Student: The target is a phage tail terminator protein from Pseudomonas aeruginosa: MSSAPFDHNLIIERLKDQVAVLESVGGAADFAAIKAVRDFRTPTAYVILAEETPMPRSSGAPGAATRQMVQVRFGVVVATRNYRDNKGKNAMDDLRPVLGQVRDALIGWVPPGLAGARDCQLIQGQPVDYDTSVLIWTDLYQTQHAIGEPHEHTRQETGRPVVPVPKEEKVTLTAHHTHAGTKYPAGAEIYVNTLDKAFLVQHQKITVETQDAAPAAKE

The starting minibinder is: MAKVKVEETEDGRIRFTIEIKGKVFSFEIPEDFDLSEPEGWQRVMRIIRRRARRVFPDASDDEISTQNFFAFIAFIIAFRRYMDEEERQ

Structure prediction before any mutation:
């Protein structure tokens, strides 16, 4: 599904396939259900979707895709058992090779089947002490993908356009201006949407019919 | 590293206190809150984000996002430990 939230199962399956030392790989529900230390399967990893954040669209190219880029952050929580002593040092010796293999599987890897997907990158890792018998380490990763299907402009199949009529209005320029790659002189009439109109008013390139004056200048 | 304390209030609610980079904030879990469901997790993450933003008003979005996630993981661990202790009593 091109617009669905990032599928954390892509990460789970990657880890199952690439990191044989992991006894199990689970998701958020599995992590929330962790019971007493003696029930822990170790080494194990849990994949937790942290958030998706819209990225600003790079505008400027005519006919650019209408997809929305989103940044995806997900965590990989790795748990290992401390078999040797109560100082935690031996648990780190066991944990480091597992973390290394997880990182090797993910860093630079592009999740498959996603539009505009980018390689996963490590943002930060740090330990979380659970108790003296289990060490938990959390790595935070970042990737991105595109969502949103392109909308097509088609002839009306039942007599109406499928594409909504653009909410544009005609304005008359008071100064020269480049709109949609075309230069227009003062006095030219162009059609603009609400955002373009606000920009033109702010920069004093059209006259507003309302009682409001343009706000104080800002670039 | 985020540090989390868990305690029960006088009216039976559960209060969490989180320390991030030397700054402290706390919140109480609503009674209809269910941490076993994904919606419950997202609600907690939003609360942590809002509180962290008030304490770190100049932090970038990326920094807040990073801090919130680690605070959330610490919260889950602390909450689970609290629930296990309640069961033993």
């Amino acid at each position: 599904m091109s617009s669905a939230p990032f599928d954390h199962n892509l990460i789970i399956e990657r880890l199952k396939d690439q990191v044989a030392v992991l006894e199990s790989v689970g998701g958020a529900a599995d992590f929330a259900a962790i019971k007493a230390v003696r029930d822990f399967r170790t080494p194990t990893a849990y994949v937790i979707l942290a958030e998706e954040t819209p990225m600003p669209r790079s505008s400027g190219a005519p006919g650019a895709a209408t997809r929305q880029m989103v940044q995806v952050r997900f965590g990989v929580v790795v748990a290992t058992r401390n078999y040797r002593d109560n100082k935690g040092k031996n648990a780190m010796d066991d944990l480091r090779p597992v973390l290394g293999q997880v990182r090797d599987a993910l860093i630079g890897w592009v999740p498959p089947g996603l539009a505009g997907a980018r390689d996963c990158q490590l943002i930060q890792g740090q330990p979380v002490d659970y108790d003296t018998s289990v060490l938990i380490w959390t790595d935070l990763y970042q990737t991105q993908h595109a969502i949103g299907e392109p909308h097509e402009h088609t002839r009306q199949e039942t007599g109406r356009p499928v594409v909504p009529v653009p909410k544009e209005e005609k304005v008359t320029l008071t100064a020269h201006h480049t709109h949609a790659g075309t230069k227009y002189p003062a006095g030219a009439e162009i059609y603009v949407n609400t955002l373009d109109k606000a920009f033109l008013v702010q920069h004093q390139k059209i006259t507003v019919e309302t009682q409001d004056a343009a706000p104080a200048a800002k670039e | 590293m985020a540090k989390v304390k868990v305690e029960e209030t006088e009216d039976g609610r559960i209060r969490f206190t989180i320390e991030i980079k030397g700054k402290v904030f706390s919140f109480e879990i609503p009674e209809d809150f269910d941490l076993s469901e994904p919606e419950g997790w997202q609600r907690v993450m939003r609360i942590i984000r809002r509180r962290a933003r008030r304490v770190f008003p100049d932090a970038s979005d990326d920094e807040i996002s990073t801090q919130n996630f680690f605070a959330f993981i610490a919260f889950i661990i602390a909450f689970r430990r609290y629930m296990d202790e309640e069961e033993r009593q």

Where do they meet?

Tutor: The binder's second helix lies across the target's strands, touching nonpolar residues such as Ile48, Val77 and Leu140. The target's Phe31, on a helix, and its charged Glu51 and Arg73 also line the site. All structures and binding outcomes here are predictions, with no measurements behind them.

Student: The first trial makes Ala2Pro and Glu37Asp in the binder's loops. What happens?

Tutor: Ala2 grazes target Gln126, and Glu37 has no lasting contact. The pair is computed to be favorable and becomes the current lead. Pro2 only brushes target Gln126 and Val128, so the contacts don't explain the gain.

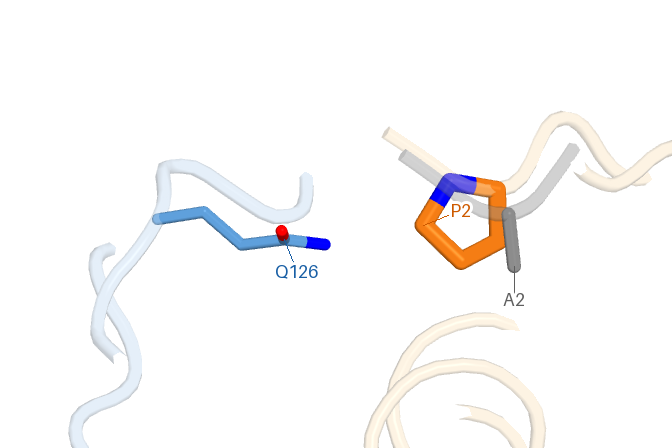
Ala2Pro near target Gln126, with the old side chain gray, the new one orange and target residues blue. Dashes in these pictures mark polar contacts in a single prediction; the description keeps to bonds found in a majority of the models.

Student: What about Ile73His with Asp84Gln, both in the second helix?

Tutor: Ile73 rests against target Phe31, Val77 and Val128, while Asp84 forms a salt bridge with target Arg38. The result is a large predicted loss. His73 adds a hydrogen bond to target Thr138, but Gln84 loses the bridge. Burying a polar ring may be costly, though either substitution could be responsible.

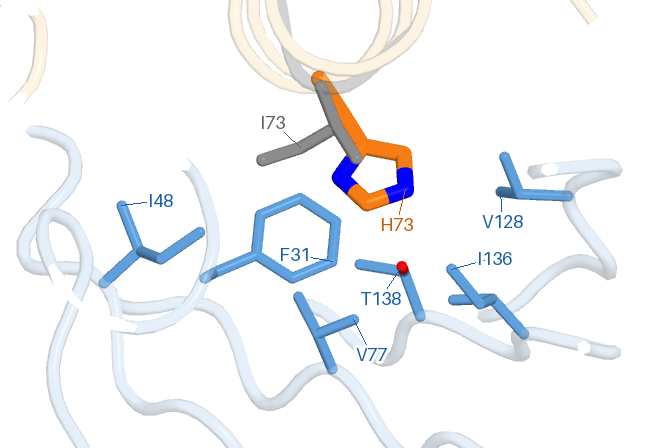
Ile73His among target Phe31, Val77, Val128 and Thr138.

Student: And Asp62Arg, earlier in that helix?

Tutor: Asp62 holds target Arg73 through a salt bridge and a backbone hydrogen bond. Reversing the charge is predicted to be tolerated, but isn't kept. Arg62 retains the backbone bond and lies against Arg73, perhaps offsetting the repulsion.

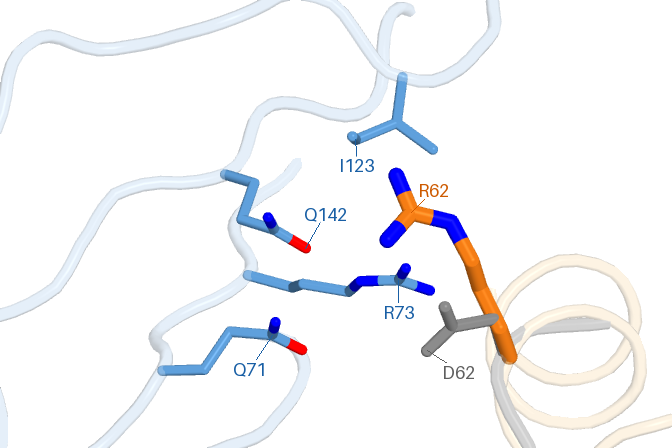
Asp62Arg beside target Gln71, Arg73 and Ile123.

Student: What does Phe69Ile do?

Tutor: Phe69 reaches from the second helix to target Ile48, Ala50, Gly75, Thr138 and Leu140. This variant comes out far behind in the prediction. Ile69 touches target Ala50, Arg73 and Leu140, and probably cannot fill the space a flat ring occupies over the tiny Gly75.

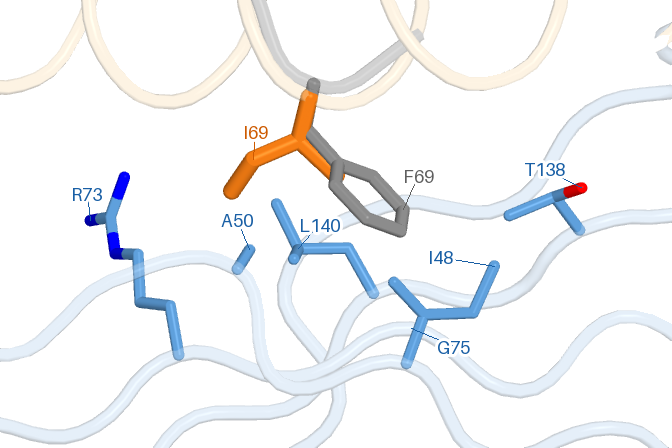
Phe69Ile over target Ile48, Ala50, Gly75 and Leu140.

Student: How does Arg80Ile fare?

Tutor: Arg80, late in the same helix, hydrogen-bonds to the backbone of target Ala32 and Ile34. The substitution is a predicted gain and joins the current lead. Ile80 nestles against target Ile34 and Ala36, suggesting that nonpolar contact suits this loop better than a flexible, charged side chain.

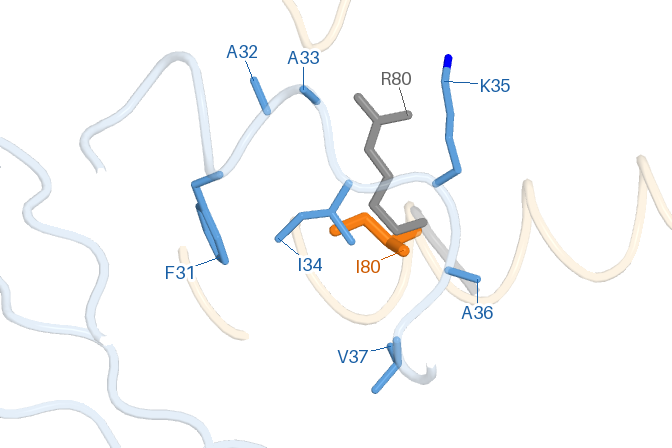
Arg80Ile beside target Ala32, Ile34 and Ala36.

Student: What about Asp84Glu?

Tutor: Asp84 touches target Ala36 and pairs with Arg38. The prediction is essentially unchanged, so aspartate stays. Glu84 keeps the salt bridge and reaches the backbone of target Val37, with no evident benefit.

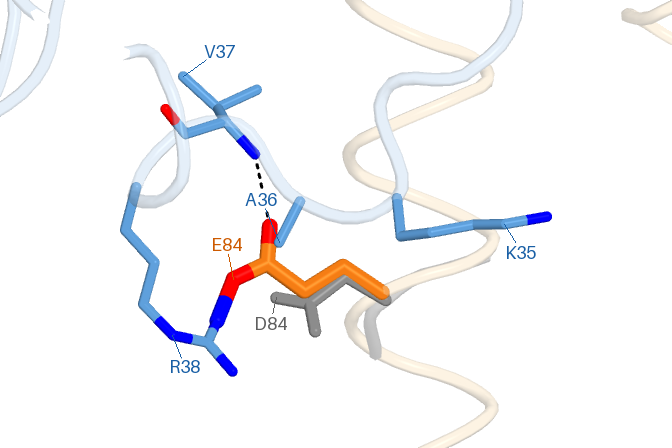
Asp84Glu near target Ala36, Val37 and Arg38, with the old binder laid onto the new pose.

Student: And Ile73Thr by itself?

Tutor: Ile73 sits among target Phe31, Val77 and Val128. Threonine is computed to be unfavorable. It keeps only Val128, and the binder shifts. Like histidine, it brings polarity to a patch that seems to prefer hydrocarbon.

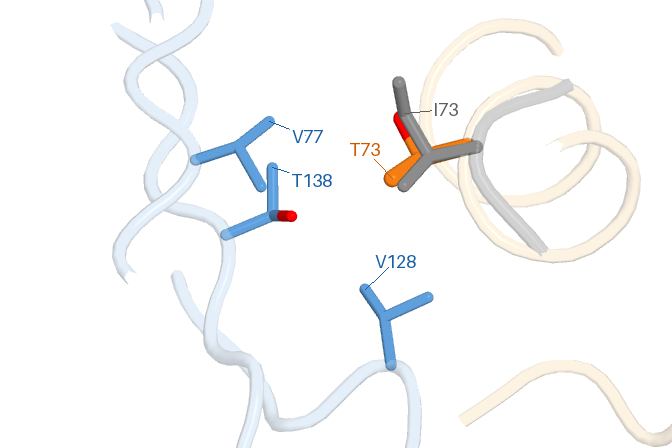
Ile73Thr near target Val77, Val128 and Thr138, with the old binder laid onto the new pose.

Student: What comes of Arg81Leu?

Tutor: Arg81, on the second helix, touches target Val37 and forms salt bridges with Asp129 and Asp131. Leucine comes out behind in the prediction. It meets target Val37, Tyr130 and Thr132, which apparently cannot make up for the lost charge pairing.

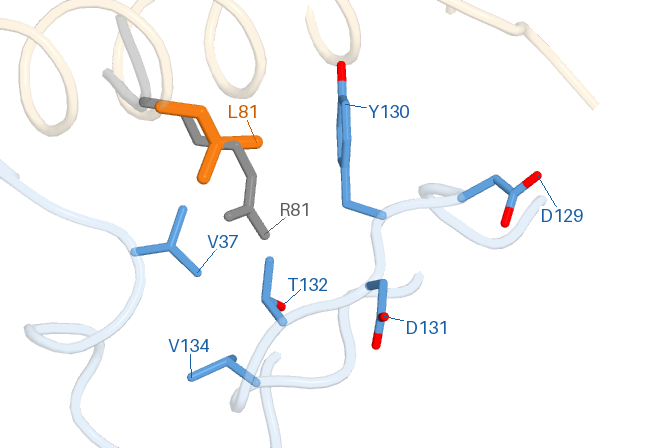
Arg81Leu among target Val37, Asp129, Tyr130 and Asp131.

Student: And Ser65Asn together with Arg81Phe?

Tutor: Ser65, on the same helix, hydrogen-bonds to target Glu51 and Arg73, while Arg81 pairs with those aspartates. This is a predicted loss. Asn65 keeps only Glu51, and Phe81 spreads over target Val37, Phe40, Tyr130, Thr132 and Val134. Missing charge would explain both trials at position 81, though Asn65 may contribute.

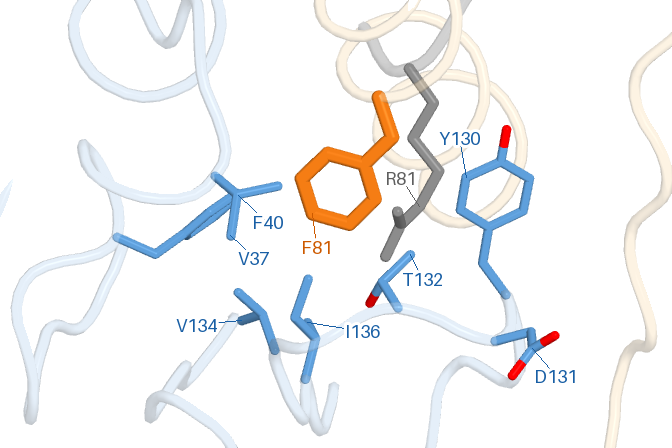
Arg81Phe among target Val37, Phe40, Tyr130 and Val134.

Student: What about Ile29Val, in the binder's third strand?

Tutor: Ile29 makes no persistent contact with the target. Valine is computed to be neutral and isn't adopted. It makes none either, which probably explains the result.

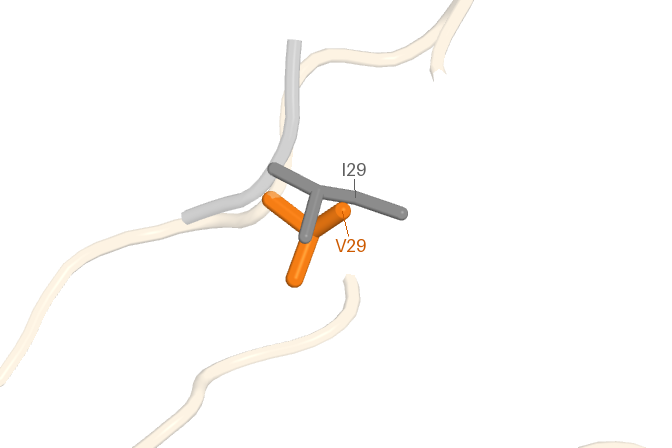
Ile29Val, with no target residue close enough to draw.

Student: How do Asp62Phe and Ile77Pro fare together?

Tutor: Asp62 pairs with target Arg73, and Ile77 touches target Asp129 and Ile136. They are predicted to be severely damaging. Phe62 lies against target Arg73 and Ile123 without the polar bonds, while Pro77 meets target Phe31, Tyr130 and Ile136. Proline lacks a backbone amide hydrogen and may distort the second helix, but this trial doesn't separate the two effects.

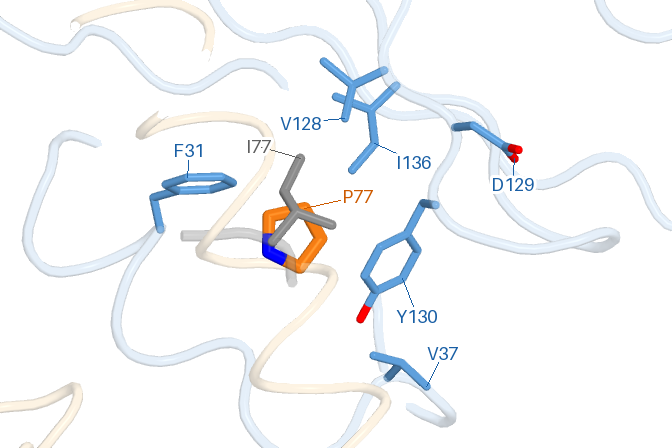
Ile77Pro near target Phe31, Tyr130 and Ile136.

Student: What about Gln67Leu with Ile76Ala, also in that helix?

Tutor: Gln67 skims target Gln124, and Ile76 leans on target Phe31. The pair is predicted to be advantageous and enters the current lead. Leu67 has no stable target contact, Ala76 still touches Phe31, and binder Trp41 and Ile77 gain contact with that ring. A smaller residue may let its neighbors settle closer, or leucine may stabilize the helix, so neither gets sole credit.

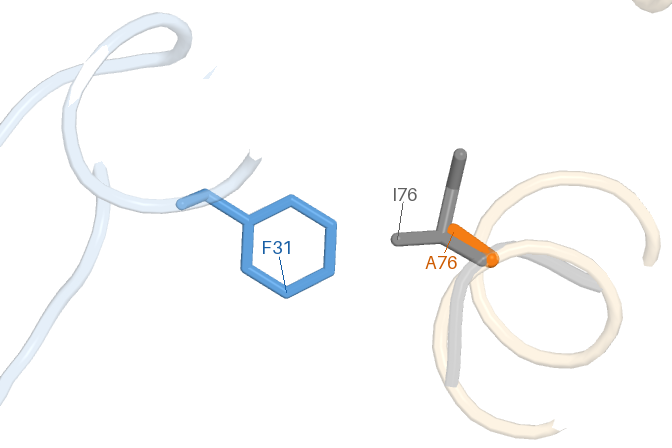
Ile76Ala beside target Phe31, with the old binder laid onto the new pose.

Student: And Ile77Leu?

Tutor: Ile77 now touches target Phe31, Asp129 and Ile136. Leucine comes out level in the prediction, so isoleucine remains. Leu77 adds target Phe40 and Val128, but either nonpolar shape seems sufficient.

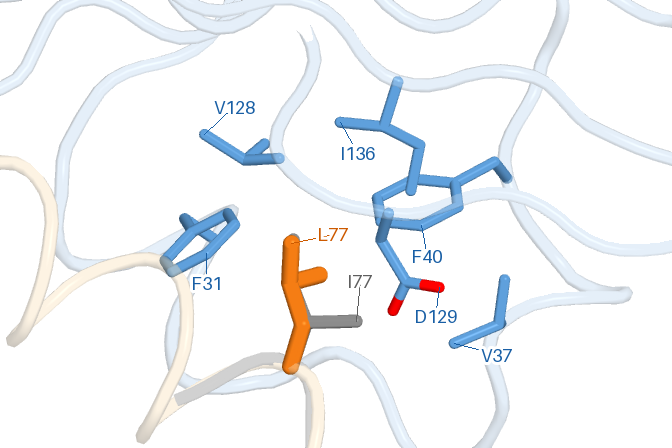
Ile77Leu among target Phe31, Phe40, Val128 and Ile136.

Student: What do Pro38Ser and Glu39Phe do in the first helix?

Tutor: Neither original residue steadily engages the target. The pair is predicted to be tolerated, but isn't carried forward. The replacements don't engage it either, presumably why little changes.

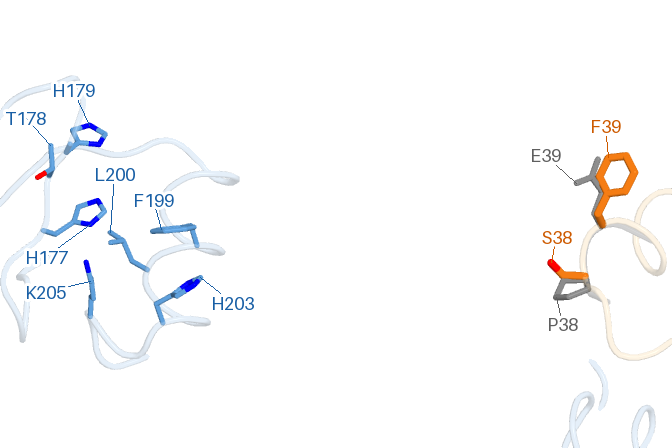
Pro38Ser and Glu39Phe, with target His177, Phe199 and His203.

Student: And Pro38Met?

Tutor: Pro38 again has no regular partner on the target. There is no predicted gain or loss, and proline stays. Met38 reaches target His177 and Phe199, outside the main site, where contact appears to add little.

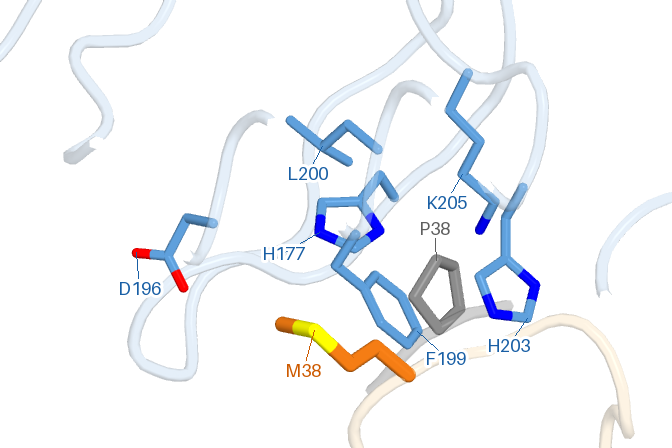
Pro38Met near target His177 and Phe199.

Student: What happens with Asp37Gln and Phe70Ala?

Tutor: Asp37 has no settled contact, while Phe70, on the second helix, covers target Gln124, Gln126, Thr138 and Leu140. The pair is computed to be strongly unfavorable. Gln37 grazes target Ala32, and Ala70 merely brushes the two glutamines. Losing the ring is the likelier cause, though it isn't tested alone.

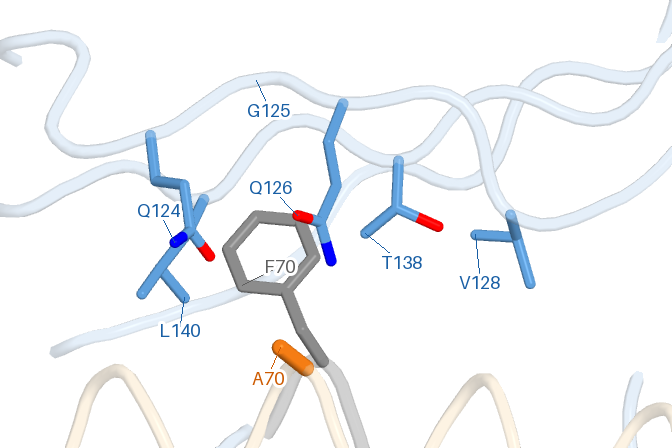
Phe70Ala over target Gln124, Gln126, Thr138 and Leu140.

Student: And Asp62Glu with Asp84Glu?

Tutor: The aspartates pair with target Arg73 and Arg38, respectively. The variant is computed to be about even with the current lead, which stands. Both salt bridges survive, suggesting that these positions accommodate a longer acid.

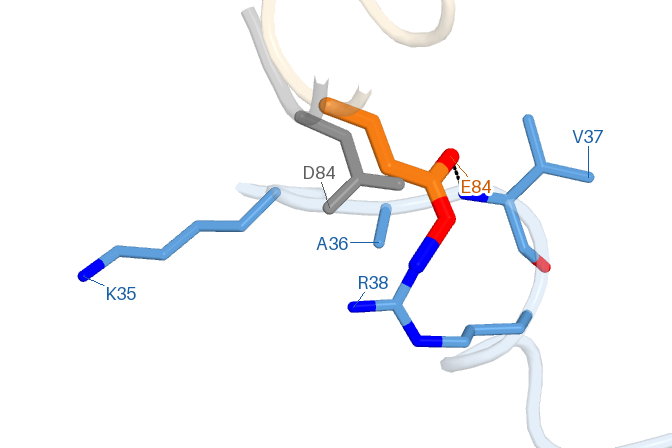
Asp84Glu beside target Ala36, Val37 and Arg38.

Student: Which design ranks best overall?

Tutor: The one carrying Ala2Pro, Glu37Asp, Gln67Leu, Ile76Ala and Arg80Ile, which comes out far ahead of the start in the prediction: MPKVKVEETEDGRIRFTIEIKGKVFSFEIPEDFDLSDPEGWQRVMRIIRRRARRVFPDASDDEISTLNFFAFIAFAIAFIRYMDEEERQ

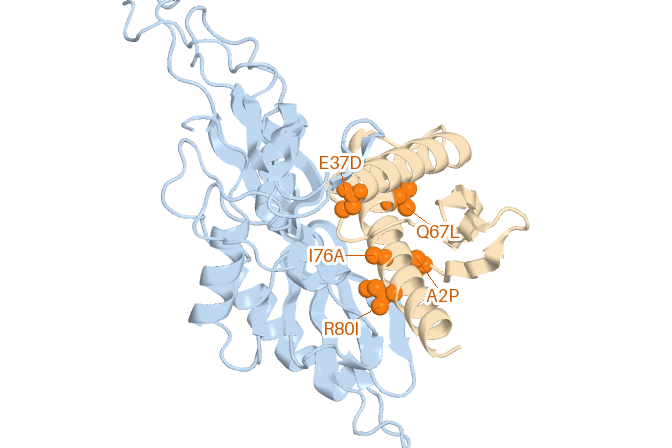
The final complex, with the target pale blue, the binder pale orange and side chains that differ from the start as orange spheres.

Student: So what does this target want from a binder?

Tutor: The predictions favor a helix with a nonpolar face: aromatic rings at binder position 69 and probably 70 over the target's strands, isoleucine at 73, isoleucine or leucine at 77, and isoleucine at 80 against the target's loop. Alanine at 76 is favored when paired with leucine at 67.

Around that face, they favor arginine at 81, opposite target Asp129 and Asp131. Either acid serves at binder positions 62 and 84, and 62 even accepts arginine. The substitutions tried at 29, 38 and 39 matter little. The predictions argue against shrinking the central rings, making 73 polar, removing the charge at 81 and, probably, placing proline within the helix.